# Tuning a minibinder against PhnG

The surface that this binder covered on PhnG, a phosphonate C-P lyase system protein from Micrococcales, combined several strands with helices from both ends of the chain. It offered exposed backbone, hydrophobic patches and charged side chains. The binder, 67 residues long, met it with a short strand and three helices.

Target sequence: MSSTDAIAERQQWMAVLALAEVSELSAAWEAWEEKPQVERIRGPESGIVMVRGRIGSGGDRFNLGEATVVRASVRLSGGPLNEDAFGHSYVLGSNPDHAWYSAVFDGMLATTQLREKVQQAVIRPLQHAHELREAAALADAQSTKVDFLTFAREN

Starting binder sequence: QNEIDIDDVIEKLAEDVKQGKLSEIRRQLHEYYAEKYREMVKSGAPNSDIFKVAIELIKLLIGILFQ

The predicted pose of the binder on its target:
């Protein structure tokens, strides 16, 4: 795997972990056999990101609100691992467990020993679950859009 | 402090659509949320309501990394 492909693959699984529900991550971790030991290196710790918008083109920006983010770093050792591995997370939301699970799975995915198993057993199901949520969101939006367009044309 | 400009997010998503980087589902969600955002800003909707739509746009941008 080339260096560019490895970077892209990691970006993909980090995004999948970030967009997963915490209950999905918790269940995947609880079901995992032969867990490595997990040591917290940093966090989980919260931060804020200011979300801004503009009124029309050329207008001044205004604050829409503050989004919470959580980040964590962990060291994994023992279990199926031949050497220590490190995982990191930066996730939208306020749930420290979300950041912890994401960092743990990132660390496991960084190892050749566990990468394919975590991809198959954790990442792909989470990606599929997220895609189902997006399909449901679109169906909801299409129902609202159709009603709106029909109403607007009749009035 | 870190900050996200939602107009930049919308522009980035639009560029990704032109480059074929979004699935059909995500393309349609982008269209829906971007139009909703613009309508709410134009009509003076409360910032908290606009913020909720902005978060959905940010999530769509994150999702591009799945491809």
């Amino acid at each position: 795997m080339s260096s560019t492909d490895a970077i892209a693959e990691r970006q993909q699984w980090m995004a999948v972990l970030a967009l997963a529900e915490v209950s999905e991550l918790s269940a995947a971790w609880e079901a995992w056999e032969e867990k490595p030991q997990v040591e917290r290196i940093r966090g989980p710790e919260s931060g804020i990101v200011m979300v801004r918008g503009r009124i029309g083109s050329g207008g001044d920006r205004f604050n829409l609100g503050e989004a919470t983010v959580v980040r964590a770093s962990v060291r994994l050792s023992g279990g199926p691992l031949n050497e220590d591995a490190f995982g990191h997370s930066y996730v939208l939301g306020s749930n420290p467990d979300h950041a912890w699970y994401s960092a743990v799975f990132d660390g496991m995915l960084a190892t050749t020993q566990l990468r394919e198993k975590v991809q198959q057993a954790v990442i792909r199901p989470l990606q599929h679950a997220h895609e189902l949520r997006e399909a449901a969101a679109l169906a909801d939006a299409q129902s609202t859009k159709v009603d709106f367009l029909t109403f607007a044309r009749e009035n | 402090q870190n900050e996200i400009d939602i107009d930049d997010v919308i522009e980035k998503l639009a560029e990704d659509v032109k480059q074929g980087k979004l699935s059909e589902i995500r393309r349609q969600l982008h269209e829906y949320y971007a139009e909703k955002y613009r309508e709410m800003v134009k009509s003076g909707a409360p910032n908290s309501d606009i913020f909720k739509v902005a978060i959905e746009l940010i999530k769509l941008l994150i999702g591009i990394l799945f491809q």

All structures and binding effects described here were computed, and none should be taken as a laboratory result. Each candidate was made by mutating the best design so far, initially the starting binder, and was compared with it.

## The binder's helices and the target's surface

The first candidate combined R26M, I58R and F66H. The binder's Arg26 had formed a salt bridge with target Glu134, Ile58 had grazed target Val51, and Phe66 had rested on target Ala15, Val16, Leu19 and His130. The candidate ranked far worse, and no reliable binding arrangement emerged. Losing a charge pair or putting polar groups against hydrophobic surface could have been responsible, but the effects could not be separated.

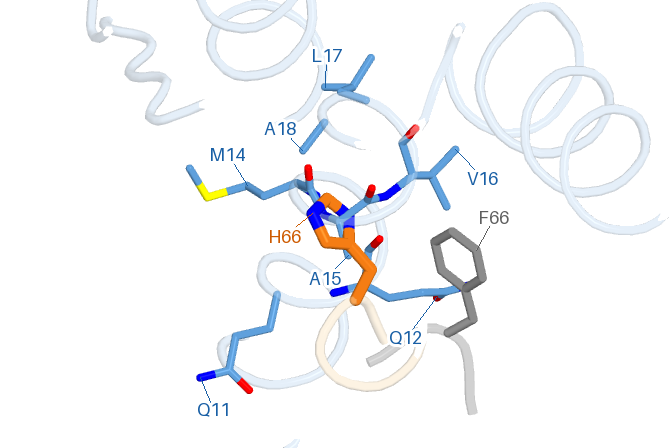
F66H overlaid on the earlier design's pose near target Gln11, Ala15 and Val16, with the old side chain gray, the new one orange and target residues blue. Dashes in these pictures mark polar contacts in a single prediction; the text follows the consensus of the predictions, so the two can differ.

N47P replaced an asparagine in the third helix that lay against target Phe62 and hydrogen-bonded to the backbone of target Asn63. It was predicted to be neutral. Proline only brushed target Leu64, suggesting that the asparagine's contacts were dispensable.

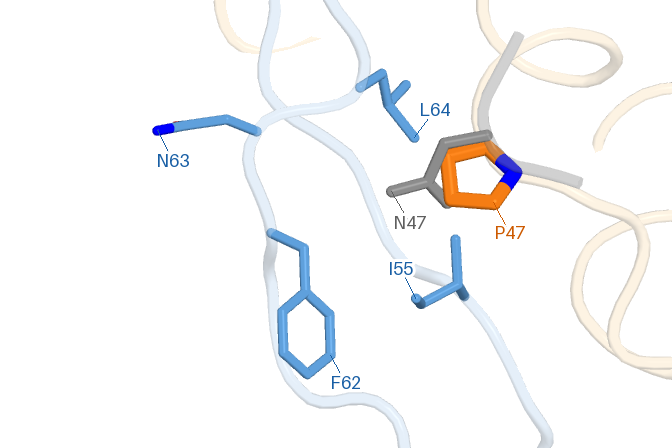
N47P beside target Phe62, Asn63 and Leu64.

Next came D7N, L29I and L60I together. Asp7 had hydrogen-bonded to the backbone of target Arg54, Leu29 had touched target Glu134, Ala137 and Leu138, and Leu60 had hardly reached Glu134. The ranking was essentially unchanged. Asn7 kept the hydrogen bond, Ile29 still met Glu134 and Leu138, and Ile60 had no lasting contact. These conservative exchanges probably preserved what mattered.

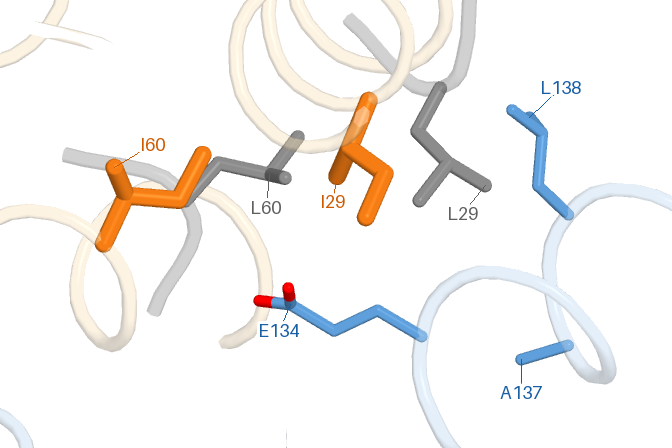
L29I and L60I with target Glu134, Ala137 and Leu138.

D16R reversed the charge of a first-helix residue that had no consistent contact with the target. This candidate was predicted to bind better and became the best design so far. Arg16 also stayed clear of the target, so direct contacts did not explain the gain; a more favorable charge balance within the acidic first helix was one possibility. Elsewhere, binder Ile58 settled on target Val51, Ile62 on target Leu92 and Ile64 on target Gln11. Binder Phe66 left target Ala15 and Val16 and now lay on Tyr90 and Leu92.

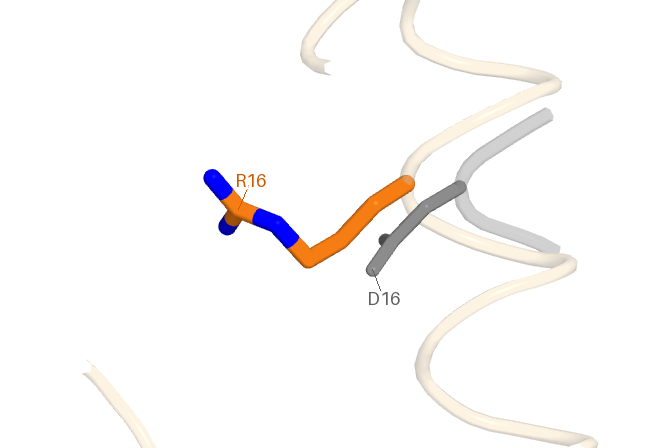
D16R, with no target residue close enough to be drawn.

## The strand pairing and the second helix

With Arg16 carried forward, a candidate introduced E3L, I6L and L29G. Glu3 had made a salt bridge with target Arg52, Ile6 had paired with that residue's backbone, and Leu29 had covered target Glu134, Ala137 and Leu138. The combination was predicted to weaken binding greatly. Leu3 touched target Met50 and Arg52 without a charge pair, and Leu6 kept the backbone bond. Gly29 scarcely reached Leu138, which also lost contact with binder Ile25 and Gln28. A loosened second helix was plausible, though any of the mutations could have contributed.

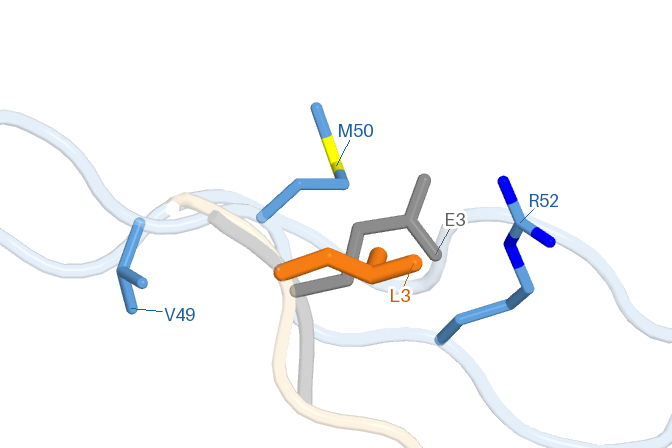
E3L beside target Val49, Met50 and Arg52.

V41G removed a second-helix side chain that only skimmed target Arg54. The candidate ranked far worse and had no dependable modelled pose. So faint a contact could hardly account for this. Glycine is flexible and offers no side chain for packing, so it may have unsettled the binder's own fold.

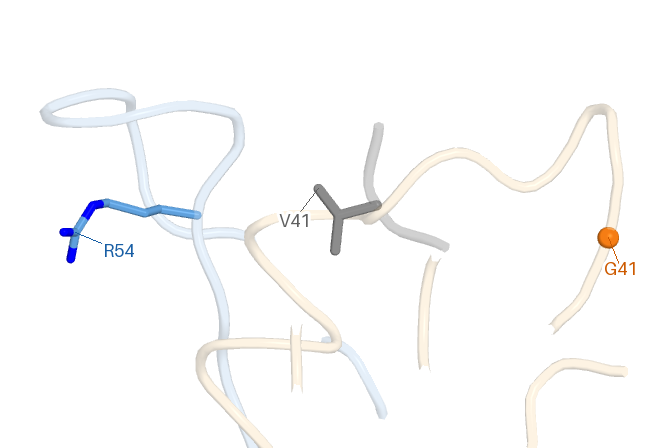
V41G overlaid on the earlier design's pose, near target Arg54.

S23T added a methyl group to a loop residue that made no regular target contact. Predicted binding stayed about the same. Threonine likewise remained off the interface, where a small change was apparently easy to accommodate.

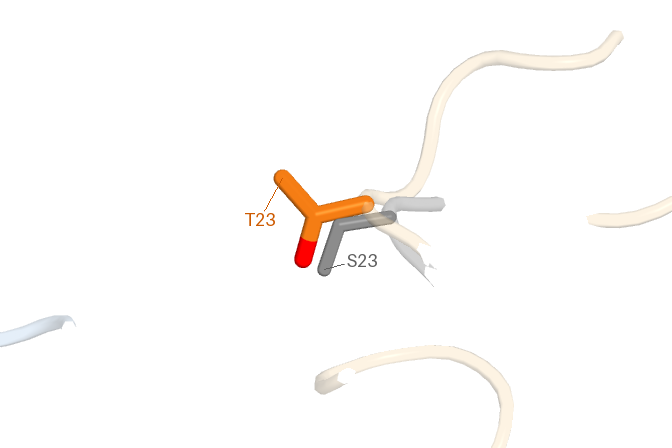
S23T, with no target residue near enough to appear.

In the binder's strand, I4M altered a residue that sat on target Val49 and formed backbone hydrogen bonds with target Met50 and Arg52. It was predicted to destabilize the complex. Methionine kept those bonds but lost the Val49 contact, while binder Ile58 and Ile62 slipped off target Val51 and Leu92. Isoleucine branches close to the backbone and favors strands, which probably suited this site better than a flexible chain.

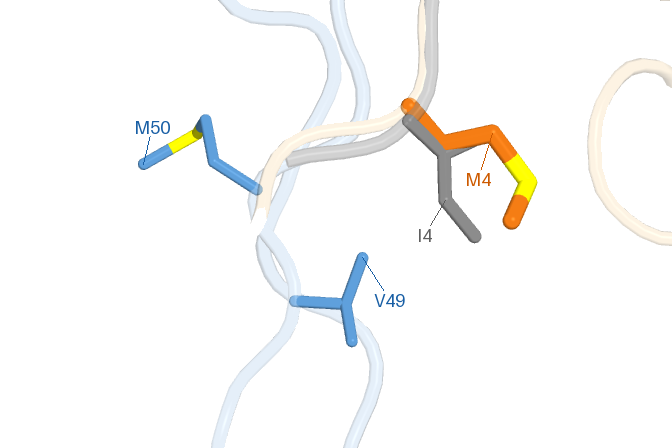
I4M next to target Val49 and Met50.

## Hydrophobic contacts and their neighbors

F66L exchanged the ring lying on target Tyr90 and Leu92 for a smaller aliphatic group. The mutation was predicted to be deleterious. Leu66 found no steady partner, and binder Ile62 and Ile64 lost their contacts with target Leu92 and Gln11. Hydrophobicity alone seemed insufficient without the reach and flat face of phenylalanine.

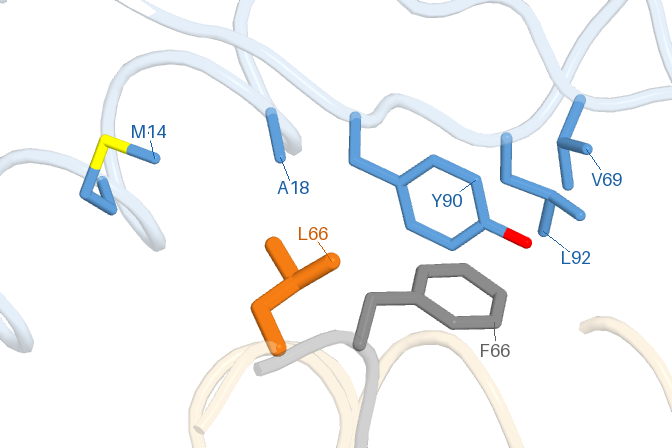
F66L with target Val69, Tyr90 and Leu92.

L29M returned to the leucine over target Glu134, Ala137 and Leu138. This candidate ranked level with the best design so far. Like isoleucine earlier, methionine retained Glu134 and Leu138 without Ala137, suggesting that the site accepted sizeable hydrophobic side chains of different shapes.

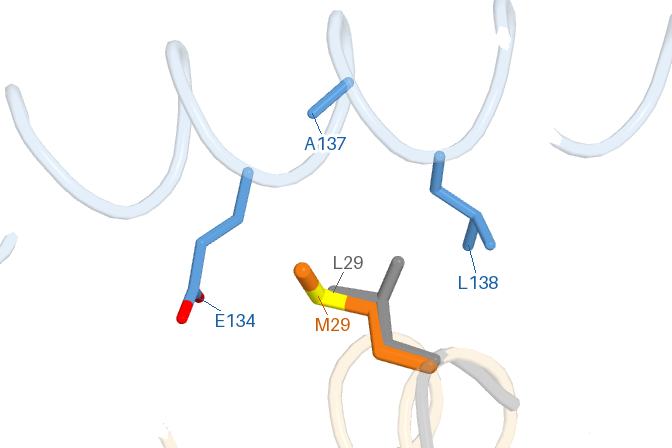
L29M against target Glu134, Ala137 and Leu138.

Another candidate joined N2S, G63V and F66N. Asn2 had paired with the backbone of target Met50, Gly63 had lightly touched target Gln11 and Ala15, and Phe66 had covered target Tyr90 and Leu92. It was predicted to bind worse. Ser2 kept the backbone bond and reached target Val49, Val63 met target Leu19, and Asn66 moved to Gln11 and Ala15. Leaving the aromatic patch was a likely cost, as with F66L, although this candidate did not isolate it.

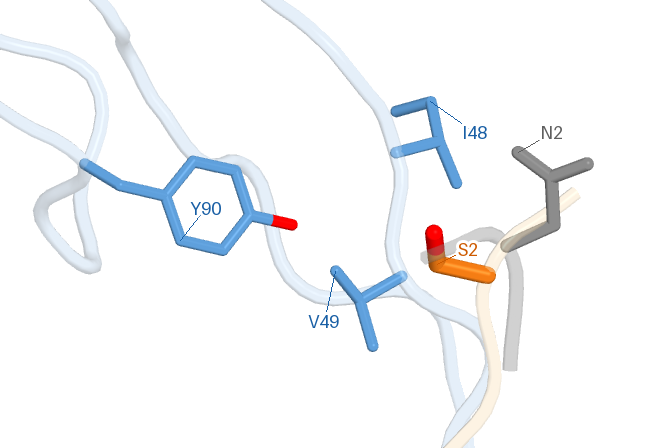
N2S near target Ile48, Val49 and Tyr90.

I6S put a small polar residue at the start of the first helix, where isoleucine had a backbone hydrogen bond with target Arg52. A large loss of binding was predicted. Serine preserved the bond and even added another to the same backbone, but binder Asp7 lost its salt bridge with target Arg54, which paired with binder Asp5 instead. Isoleucine's bulk and shape may have positioned this junction in a way that extra hydrogen bonding could not replace.

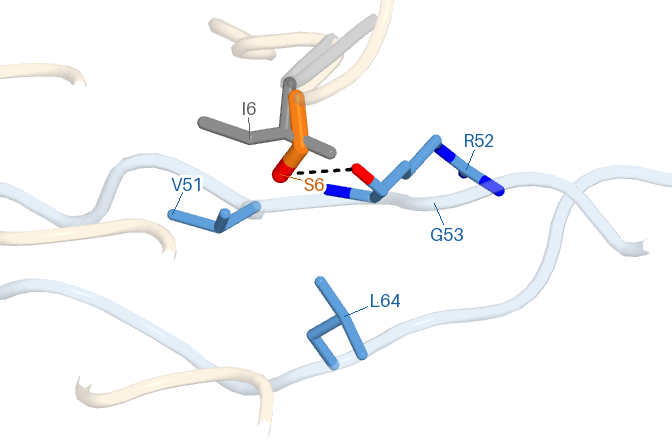
I6S among target Val51, Arg52, Gly53 and Leu64.

## Charge pairs and the third helix

R26Y replaced the arginine that both leaned on target Glu134 and formed a salt bridge with it. On its own, this mutation ranked far worse. Tyrosine made only glancing contact with target His130 and Glu134, and the salt bridge between binder Glu3 and target Arg52 also vanished. The result pointed to a need for a long, positively charged side chain, consistent with the earlier candidate containing R26M.

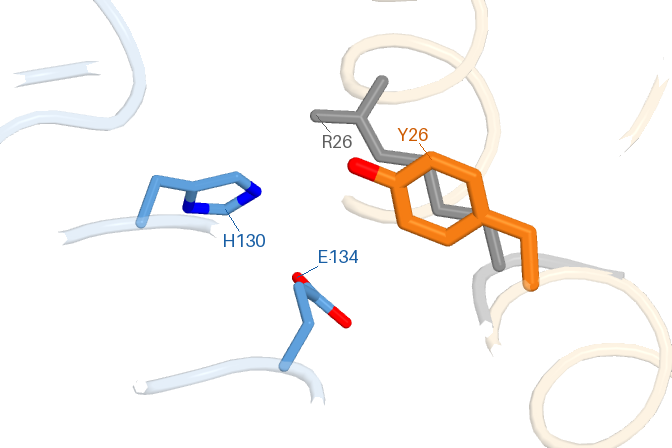
R26Y near target His130 and Glu134.

D7G, I50M and F66Y were then tried together. Asp7 had paired with the charge of target Arg54, Ile50 had touched target Leu64, and Phe66 had lain on target Tyr90 and Leu92. The set was predicted to weaken binding. Gly7 made no stable contact, Met50 of the binder reached target Phe62 as well as Leu64, and Tyr66 shifted to target Gln11 and Ala15, forming a backbone bond with Gln12. Both the lost Asp7 contact and the displaced ring could have mattered.

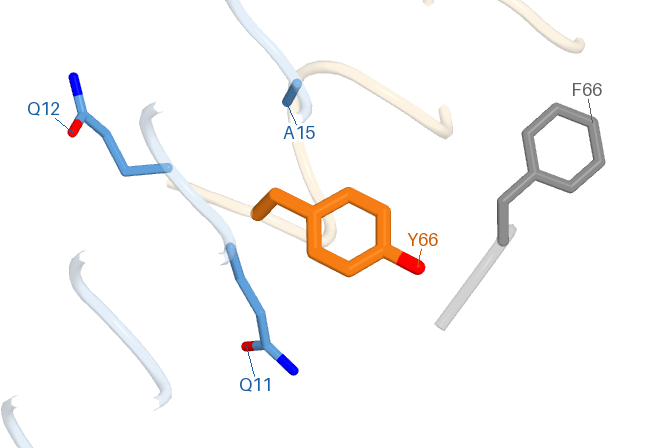
F66Y with target Gln11, Gln12 and Ala15, the old binder overlaid on the new pose.

I64V shortened a third-helix residue that rested on target Gln11. The predicted effect was negligible. Valine barely reached Gln11, so close packing there probably contributed little.

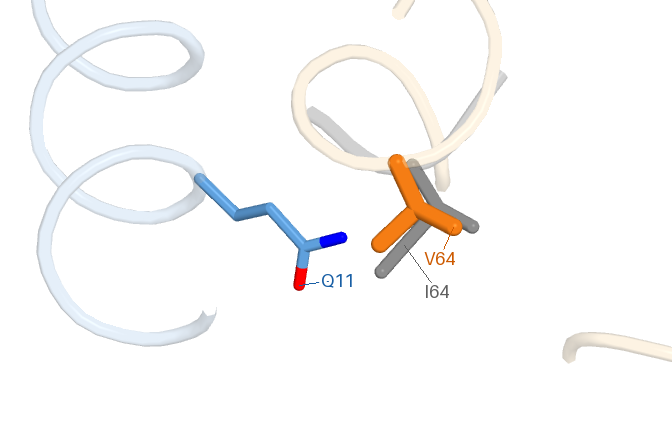
I64V beside target Gln11.

R16L replaced the arginine introduced earlier, which had no sustained target contact. The candidate ranked worse. Leucine also stayed away from the target, while the contacts of binder Asp7 with target Arg54 and binder Ile64 with target Gln11 disappeared. Arginine's advantage over both aspartate and leucine suggested an indirect benefit from positive charge.

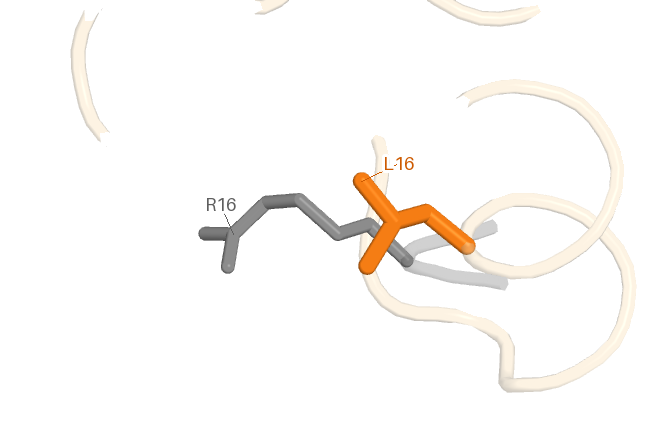
R16L, with no target residue within drawing range.

## Across the strand, helices and tail

One candidate brought together D5V, I25T and N47P. Asp5 had formed a salt bridge with target Arg61, Ile25 had touched target Glu134, Ala135 and Leu138, and Asn47 had lain on target Phe62. The combination was predicted to strengthen binding and became the best design so far. Val5 packed against target Arg54 and Arg61, Thr25 kept Glu134 and Leu138, and Pro47 grazed target Asn63 and Leu64. Binder Glu3 picked up the Arg61 salt bridge, Asp8 took over the Arg54 bridge from Asp7, and Val41 met Phe62. Valine may have supported the strand while nearby acids paired with the arginines, but no single mutation could be credited, and N47P alone had been neutral.

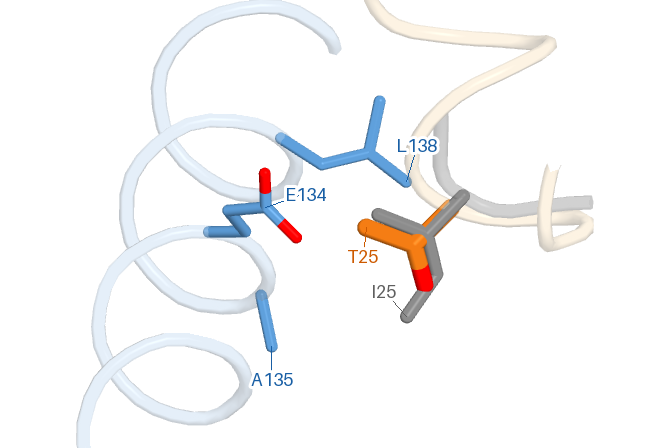
I25T with target Glu134, Ala135 and Leu138.

On that new background came R26Y, Y32Q and I62W. Arg26 had held its salt bridge with target Glu134, Tyr32 had touched target Ala141, and Ile62 had covered target Ala15, Ala18 and Leu19. The candidate was predicted to bind far worse. Tyr26 touched Glu134 without a charge pair, and Gln32 made only faint contacts. Trp62 reached target Val69, Tyr90, Val91 and Leu92 and hydrogen-bonded to the Tyr90 backbone, while binder Phe66 lost Leu92. Tryptophan may have competed for that patch, but R26Y had already caused a large predicted loss by itself.

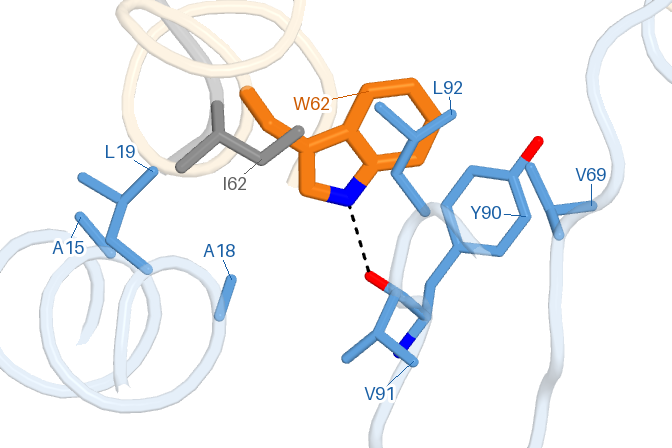
I62W among target Ala15, Ala18, Leu19, Val69, Tyr90 and Leu92.

Q67R changed the binder's C-terminal residue, which touched target Gln11. It was predicted to be neutral and was not kept. Arginine made no persistent contact, again suggesting that packing on Gln11 mattered little.

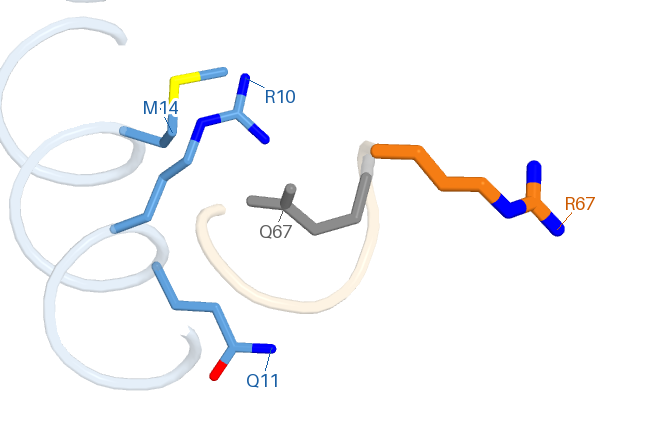
Q67R near target Arg10, Gln11 and Met14.

## What the predictions favored on PhnG

The best design overall carried D5V, D16R, I25T and N47P. It ranked far better than the starting binder, and its interface was predicted with confidence.

Final binder sequence: QNEIVIDDVIEKLAERVKQGKLSETRRQLHEYYAEKYREMVKSGAPPSDIFKVAIELIKLLIGILFQ

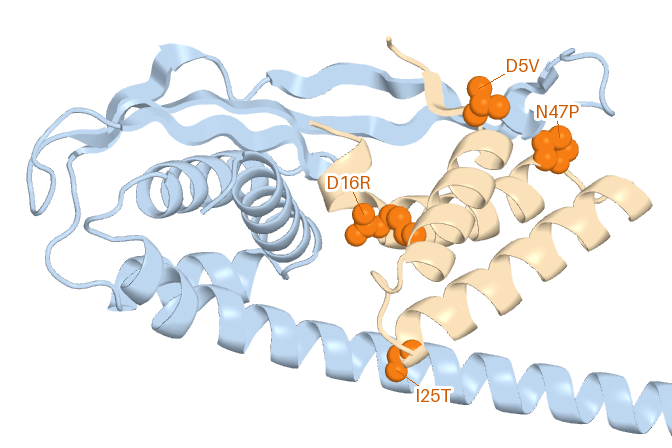
The whole final complex, with the target pale blue, the binder pale orange and side chains that differ from the start as orange spheres.

The predictions favored backbone pairing of binder residues 2, 4 and 6 with target Met50 and Arg52, supported by isoleucine at positions 4 and 6. Acidic binder residues at 3 and 8 complemented target Arg52, Arg61 and Arg54, with valine between them at 5.

On the target's C-terminal helix, they favored binder Arg26 opposite Glu134 and a substantial hydrophobic residue at 29 against Leu138. Along the third helix, binder Phe51 sat on target Val51 and Leu64 through Ala67, although it was never varied, and Ile62 covered target Ala15, Ala18 and Leu19. Phenylalanine was the preferred residue at 66, facing target Val69, Tyr90 and Leu92. Binder Arg16 and Val41 also mattered, probably indirectly, whereas positions 23, 64 and 67 tolerated the substitutions tried.

The changes to avoid, according to these predictions, were removing the positive charge at 16 or 26, putting methionine at 4, serine at 6 or glycine at 41, and giving up the phenylalanine at 66. Glycine at 29 and tryptophan at 62 were suspect, but were seen only alongside other mutations.